The target was an LpdD-like chaperone-like domain-containing protein.

Target sequence: MATVAGNIELSVTVFLCGEDLNVSVVGGSKGHIGACAIAFLLGKNIEANLTVIDRHKEGALAEDTAKKLTSLFSCVATVSVGIHIDNAEKEEIKLLVRNFEQCIKILIKKLRKII

Starting nanobody, numbered sequentially along the chain: EVQLVESGGGVVQPGGSLRLSCAASGFTISRYDMYWYRQAAGIERELIASINTRGSTNYVDSVKGRFTISRDNSENTMYLQMNSLRAEDTGLYYCARGAAELIGNIIIVDNGAEYWGQGTLVTVSS

Modelled complex:
Amino acid sequence: MATVAGNIELSVTVFLCGEDLNVSVVGGSKGHIGACAIAFLLGKNIEANLTVIDRHKEGALAEDTAKKLTSLFSCVATVSVGIHIDNAEKEEIKLLVRNFEQCIKILIKKLRKII
Amino acid sequence: EVQLVESGGGVVQPGGSLRLSCAASGFTISRYDMYWYRQAAGIERELIASINTRGSTNYVDSVKGRFTISRDNSENTMYLQMNSLRAEDTGLYYCARGAAELIGNIIIVDNGAEYWGQGTLVTVSS
Repeated sequence: MATVAGNIELSVTVFLCGEDLNVSVVGGSKGHIGACAIAFLLGKNIEANLTVIDRHKEGALAEDTAKKLTSLFSCVATVSVGIHIDNAEKEEIKLLVRNFEQCIKILIKKLRKII
Repeated sequence: EVQLVESGGGVVQPGGSLRLSCAASGFTISRYDMYWYRQAAGIERELIASINTRGSTNYVDSVKGRFTISRDNSENTMYLQMNSLRAEDTGLYYCARGAAELIGNIIIVDNGAEYWGQGTLVTVSS
């Protein structure tokens, strides 16, 4: 099994808040938040607000994940992403995104069994 | 260090019974979905039974009514009771831990990796 280069381990933590979801994603060598998104239903539309501290992939990951969770579970979802890899290469970033997507897939599968 | 150690396999005649054990260390078994898989020669591993964090069980049709998954949280051990064994039940039996941890109202997913034991061999023959 191929290992991810550097410190690209991810941990996704969700606090269930009634029907709503508080999601925190941390990974890499430093723990600090690079982006946070909140998504919610407004009528039939999914709305989101995004705040970006670091301008890497974290903003897109946070917003896309929040919208996806809101779409799937008809809830308010907050997603904070704090993933940092010092001097990350393009391939490390691709692996990080793949690992992130896999963790979210697993989370969704578990949520469907609970919610 | 997460470890899963299967035991209880052996040779048994058709119609017989075996009880498999999966001893877990490095994690709390009740916080995870747990699984039994089997692998016959030349075939992909097959999920045969599961028990979720709330104790709900599920089985593949070929073992329903014959196999029972259970766990003893005080011993941090999962079991598979296998009754009315058939020749087609022959194979290597693995326990596995799911990737998501549930603690009260908190779900944790670390890298999405499942963990597997080494397997225990069950041979059903006359």

Every structure and every statement about binding here comes from computation rather than from experiment.

## Variant 1: L102V

The CDR3 mutation L102V was predicted to strengthen binding, and it became the working design. The binder's Leu102 had rested against target Lys110 and Ile114, whereas the shorter valine only grazed them. Binder Ile107 also lost its packing against that lysine. These reduced contacts do not explain the gain.

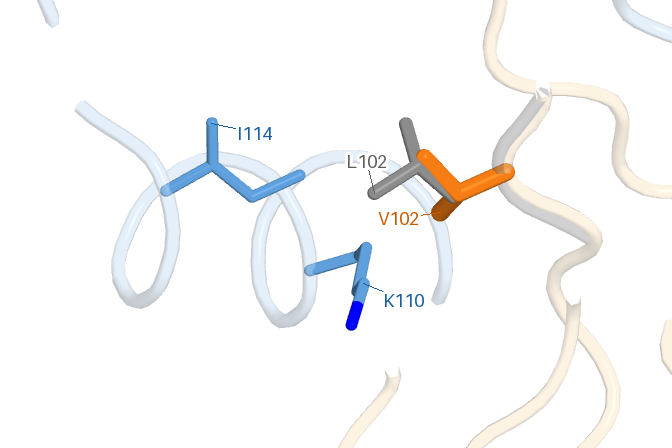
L102V, with the old side chain in gray, the new one in orange, and target Lys110 and Ile114 in blue. Dashes in these pictures mark polar contacts in a single prediction; a bond that most other predictions lack is treated as absent in the text.

## Variant 2: V109S

With V109S, predicted binding was far weaker. Val109 in CDR3 had done two jobs, pairing its backbone with Val12 on a target strand and pressing its side chain against Cys103, Ile106 and Leu107 on a target helix. The serine variant could not be placed reliably, probably because a small polar group is a poor partner for that hydrophobic surface.

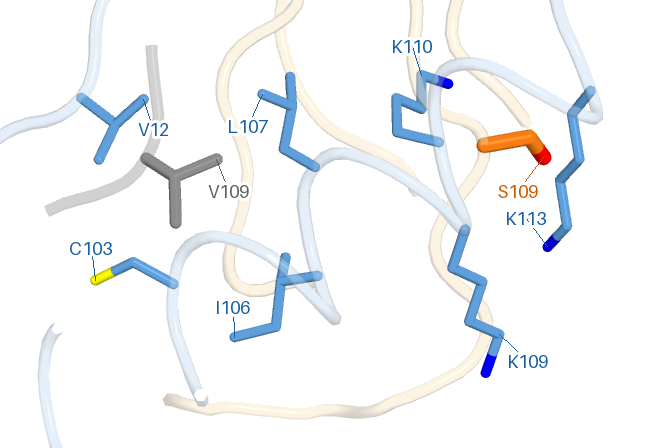
V109S laid onto the earlier design's pose, near target Val12, Cys103, Ile106 and Leu107.

## Variant 3: N105S+I106E

The calculation disfavored the CDR3 pair N105S+I106E. Ser105 kept the backbone pairing with target Leu16 and touched target Phe15, but lacked the asparagine's additional hydrogen bond to the Leu16 backbone. Glu106 still lay against Phe15, and binder Ile107 regained contact with target Lys110. Either the missing bond or a charge beside an aromatic ring could have been responsible.

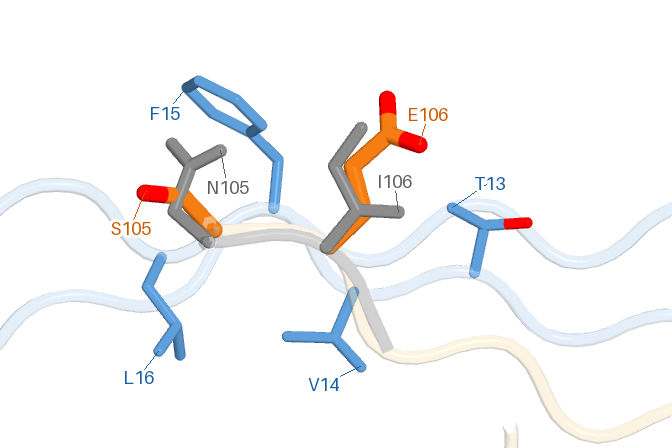
N105S+I106E alongside target Thr13, Val14, Phe15 and Leu16.

## Variant 4: V102W

V102W was predicted to be very harmful. Where the binder's valine had made only glancing contact with target Lys110 and Ile114, tryptophan left the complex without a dependable model. The indole ring may have been too bulky for this part of CDR3 to settle beside the helix.

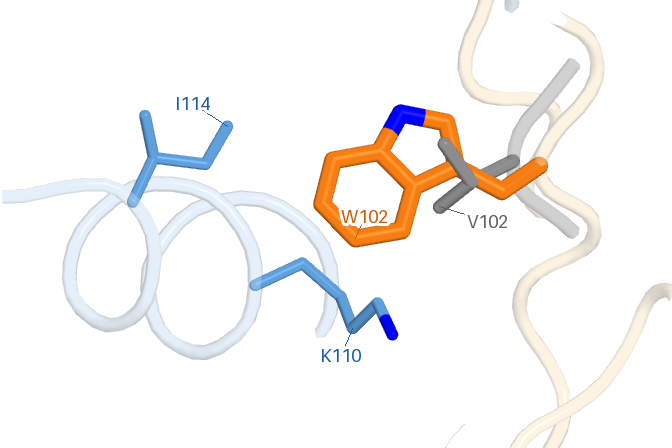
V102W next to target Lys110 and Ile114.

## Variant 5: V109T

The predicted effect of V109T was strongly negative, and no convincing binding mode emerged. Threonine has nearly the shape of valine, with a hydroxyl in place of one methyl group. Taken with the serine result, this suggested that the patch formed by target Cys103, Ile106 and Leu107 tolerates polarity poorly even when the size is matched.

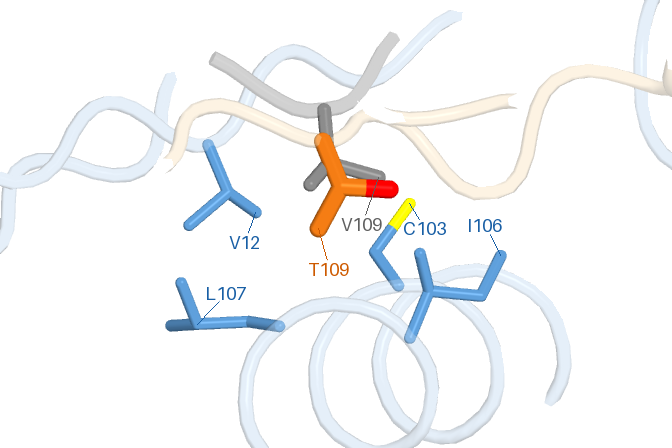
V109T superimposed on the earlier design's pose, with target Val12, Cys103, Ile106 and Leu107.

## Variant 6: D110F

D110F, in CDR3, was predicted to weaken binding greatly. The binder's aspartate had formed a hydrogen bond with target Ser11. With phenylalanine the nanobody docked differently, and the ring lay against target Val14, Leu107, Lys110, Leu111 and Ile114. That was largely the site binder Ile107 had occupied, so the new hydrophobic residue may have competed for it and upset the strand pairing.

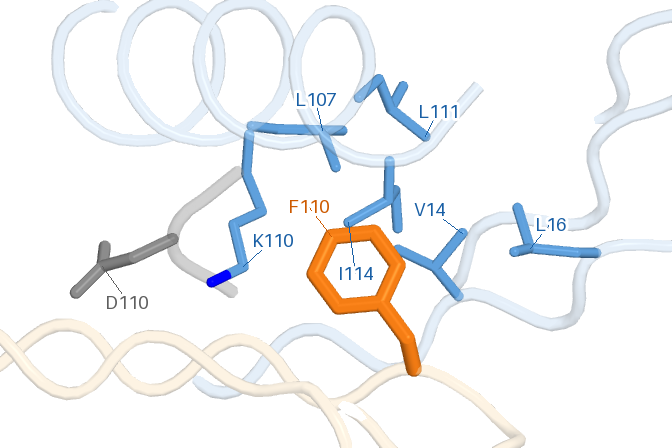
D110F with the old binder laid onto the new pose, among target Val14, Leu107, Lys110, Leu111 and Ile114.

## Variant 7: D33E+G112E

D33E+G112E was heavily disfavored by the calculation, which produced no trustworthy complex. Asp33 in CDR1 had made a salt bridge to target Lys110, while Gly112 in CDR3 had just brushed target Cys103 and Ile106. A longer acid could have misaligned the bridge, or a glutamate replacing glycine could have crowded the hydrophobic helix face. This variant could not separate the two.

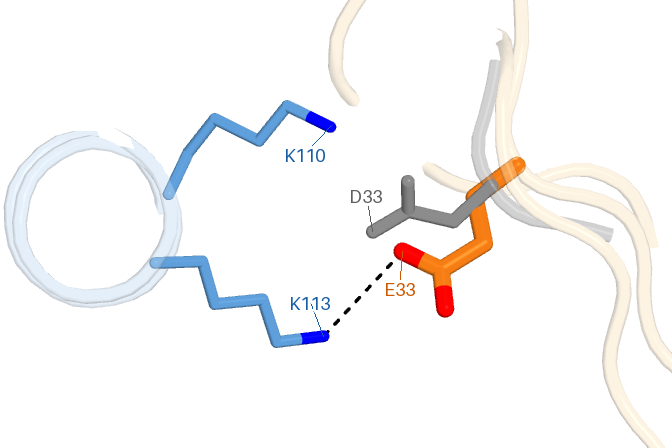
D33E with target Lys110 and Lys113.

## Variant 8: A99I

Predicted binding was weaker with A99I. This alanine, near the start of CDR3, had packed against target Ile106, yet the larger isoleucine scarcely contacted it. A new contact between binder Asn111 and target Leu10 did not compensate. The branched side chain perhaps shifted the loop instead of filling space at the interface.

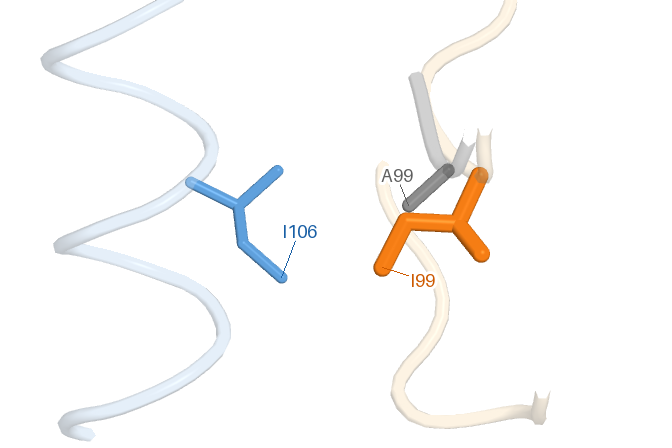
A99I beside target Ile106.

## Variant 9: V109W

V109W had a large negative predicted effect. Tryptophan offered plenty of hydrophobic surface for target Cys103, Ile106 and Leu107, but the nanobody's position became uncertain. With the binder's backbone held against target Val12, there was probably little room for it. All three replacements pointed to a site suited to a compact, nonpolar side chain.

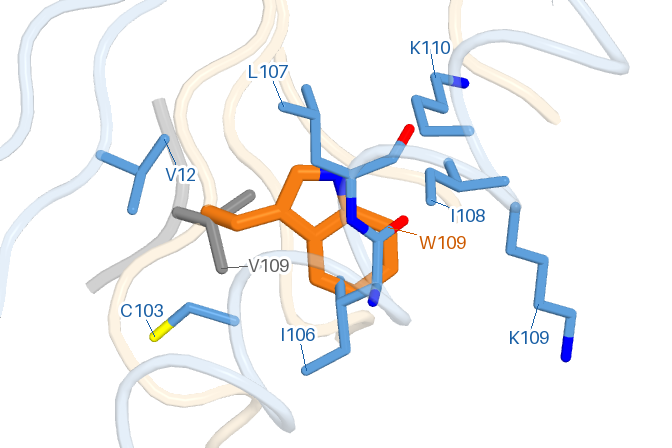
V109W placed on the earlier design's pose, near target Val12, Cys103, Ile106 and Leu107.

## Variant 10: T53R

In CDR2, T53R was predicted to be severely harmful. The threonine had been hydrogen-bonded to target Lys110, and the arginine variant gave no well-defined complex. A plausible reason is that it exchanged a small hydrogen-bond acceptor for a long, positively charged group right beside a lysine.

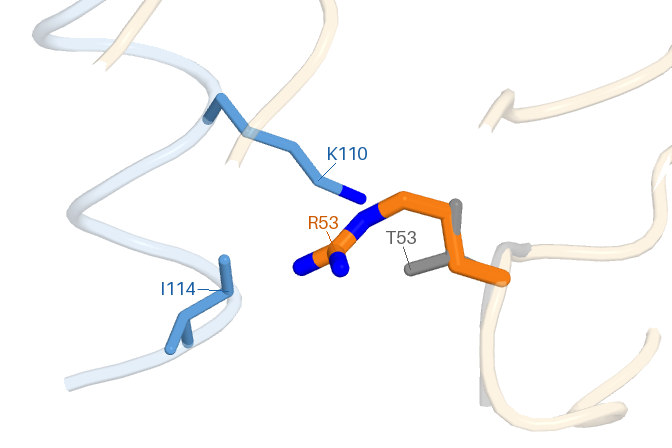
T53R overlaid on the earlier design's pose, with target Lys110 and Ile114.

## Variant 11: N52T+Y115I

The calculation favored N52T+Y115I, and both mutations joined L102V in the working design. Asn52 in CDR2 had made no consistent target contact, while Thr52 lightly touched target Lys113. Position 115 in CDR3 had no stable contact in either form.

The main changes lay elsewhere in the binder: Tyr35 gained a hydrogen bond to target Lys113, Asp33 packed against target Lys110, and Ile107 reached target Leu16. The benefit may therefore have come indirectly, through the seating of the loops, and it cannot be assigned to either mutation alone.

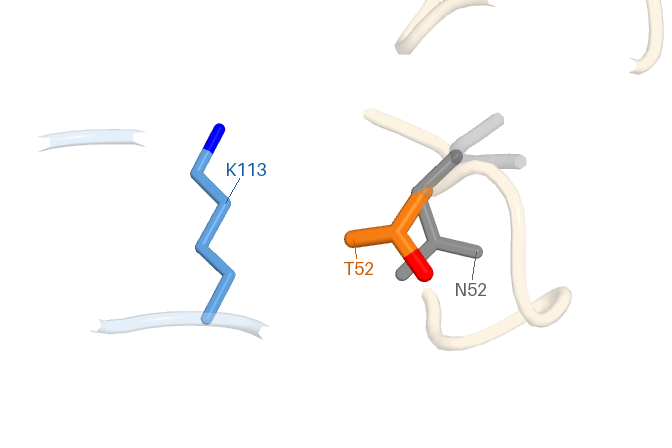
N52T near target Lys113.

## Variant 12: T52L+I106W

T52L+I106W was predicted to weaken binding. Leu52 leaned on target Lys113 more fully than threonine had, and Trp106 covered target Thr13 as well as Phe15. However, binder Asn105 lost its side-chain hydrogen bond to the backbone of target Leu16. The extra packing may have come at the expense of the fit along the strand, though either mutation could have been the cause.

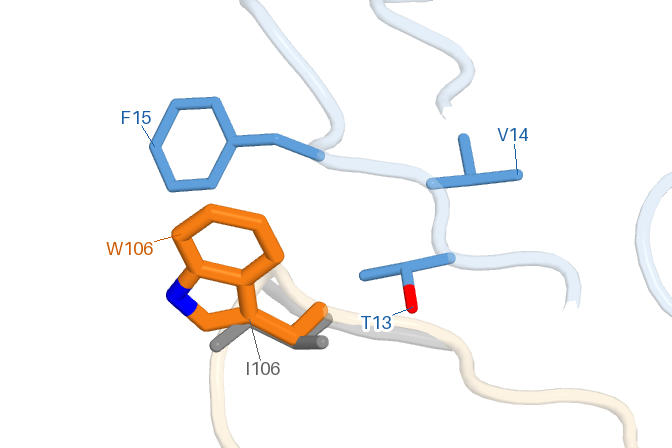
I106W with target Thr13, Val14 and Phe15.

## Variant 13: R54F

R54F was predicted to be harmless but brought no clear gain, so the working design kept arginine. This CDR2 residue had donated a hydrogen bond to the backbone of target Ile114, and phenylalanine packed against the same residue instead. A nonpolar contact apparently stood in for a polar one at little cost.

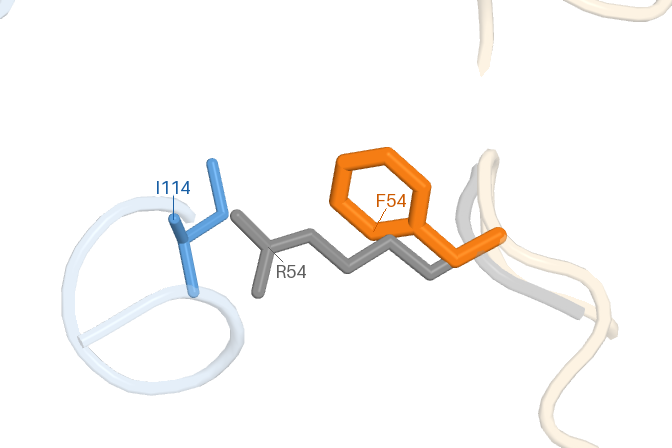
R54F beside target Ile114.

## Variant 14: D110I

Predicted binding became much weaker with D110I. The isoleucine gave up the hydrogen bond to target Ser11 and lay against target Glu9. More distant interactions disappeared too: the Asp33 salt bridge and Tyr35 hydrogen bond from the binder to target Lys113, and the Asn105 side-chain bond to target Leu16. As with phenylalanine, a hydrophobic residue here seemed to disturb the wider interface.

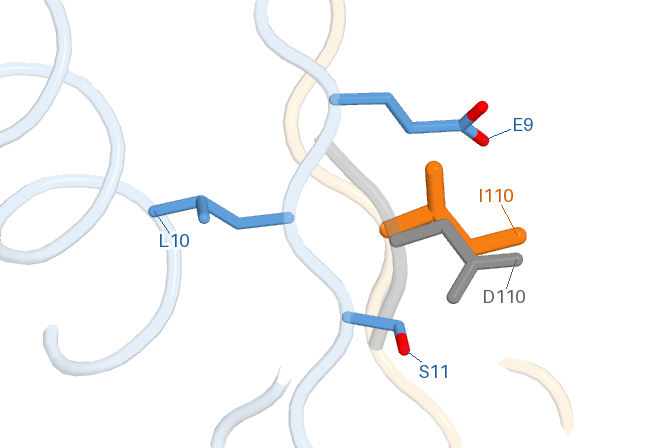
D110I alongside target Glu9, Leu10 and Ser11.

## Variant 15: D33S

The calculation strongly disfavored D33S. In the working design, binder Asp33 had formed salt bridges with both Lys110 and Lys113 of the target, and with serine no reliable arrangement was found. A short, neutral side chain cannot balance those charges, which suggested that the aspartate was an important electrostatic anchor.

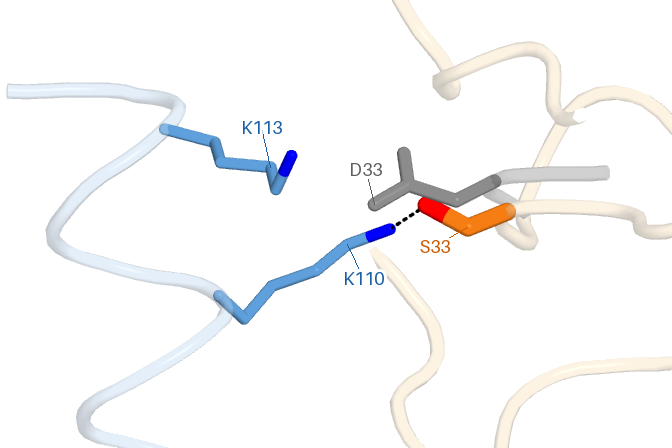
D33S near target Lys110 and Lys113.

## Variant 16: D110K

D110K was predicted to be helpful and was carried into the working design. The binder's new lysine packed against target Ser11, replacing the aspartate's hydrogen bond. Unlike phenylalanine and isoleucine, it stayed with that partner and kept a charged tip that could face solvent. A positive charge might also suit nearby target Glu9, although no salt bridge was seen.

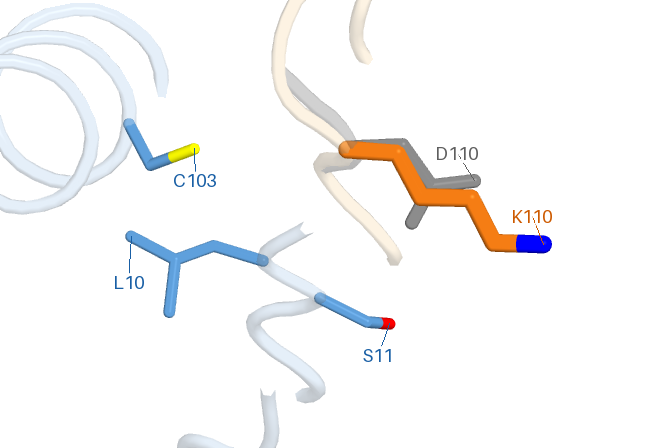
D110K with target Leu10, Ser11 and Cys103.

## Variant 17: V102L

The reversion V102L left predicted binding essentially unchanged, and valine stayed. Leucine restored the packing against target Lys110 and Ile114, and binder Ile107 again touched that lysine. These contacts seemed to add little, and valine's earlier advantage may have depended on the surrounding sequence.

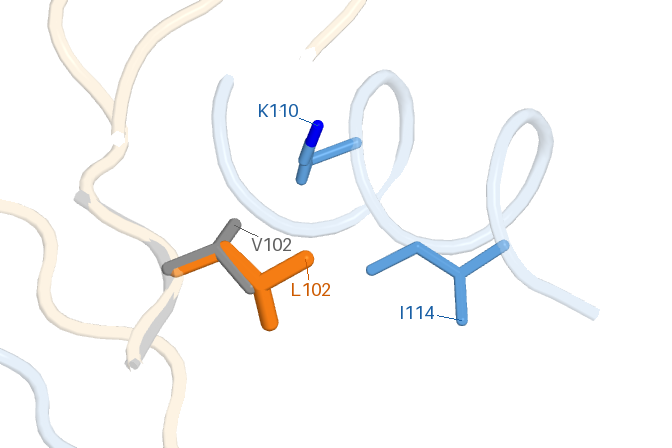
V102L next to target Lys110 and Ile114.

## Variant 18: I106W+N111L

For I106W+N111L, the predicted effect was negative. Asn111 in CDR3 had paired its backbone with target Leu10, made further hydrogen bonds to the backbones of Ile8 and Leu10, and contacted Glu9 and Asn99. Leucine lost those bonds and lay against target Val4, Asn99, Gln102 and Cys103, while Trp106 again spanned target Thr13 and Phe15.

Binder Glu114 gained a hydrogen bond to the backbone of target Ala2, and binder Asn105 traded its side-chain bond to Leu16 for contact with Phe15. Binder Ile107 came away from target Leu107 and Leu111. The loop appeared to have rearranged, but neither mutation was tested alone.

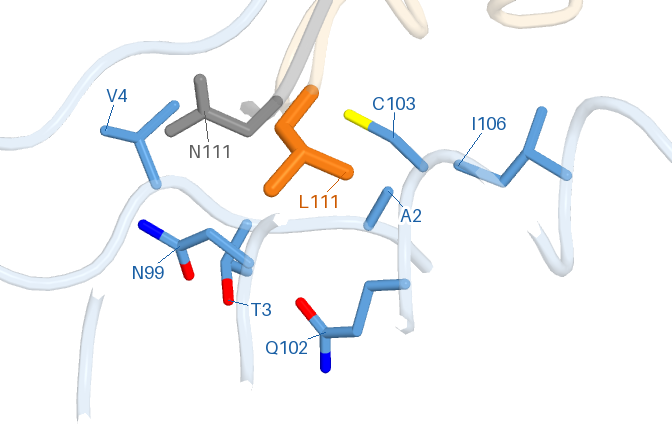
N111L among target Ala2, Val4, Asn99, Gln102 and Cys103.

## The final design

The best design was variant 16, carrying N52T+L102V+D110K+Y115I. Its predicted binding was far stronger than that of the starting nanobody, and its interface was modelled with confidence.

Final sequence: EVQLVESGGGVVQPGGSLRLSCAASGFTISRYDMYWYRQAAGIERELIASITTRGSTNYVDSVKGRFTISRDNSENTMYLQMNSLRAEDTGLYYCARGAAEVIGNIIIVKNGAEIWGQGTLVTVSS

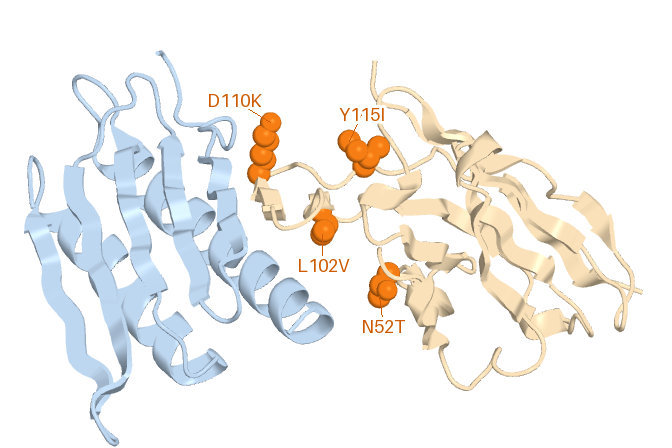
The whole final complex, with the target in pale blue, the binder in pale orange, and side chains that differ from the start as orange spheres.

## What this target wants from a binder

The predictions favored a CDR3 running along the target's strand, with binder residues 105, 107, 109 and 111 paired through their backbones to Leu16, Val14, Val12 and Leu10. Asparagines at both ends added hydrogen bonds, while Ile107 and Val109 turned hydrophobic side chains toward the target helix. Position 109 was best served by compact, nonpolar valine. Between these anchors, the preferred binder had isoleucine at 106 against target Phe15 and a charged residue at 110 beside target Ser11, with lysine ahead of aspartate.

At target Lys110 and Lys113, the calculation favored aspartate at binder position 33, supported by the small, polar Thr53. It also preferred alanine at 99 and the combination of Thr52 with Ile115. Position 54 accepted arginine or phenylalanine, and position 102 valine or leucine.

The predictions argued against polarity or bulk at binder position 109, tryptophan at 102, hydrophobic residues at 110, arginine at 53 and loss of the acid at 33. Extra packing alone was no guide to stronger predicted binding, especially when existing hydrogen bonds were lost.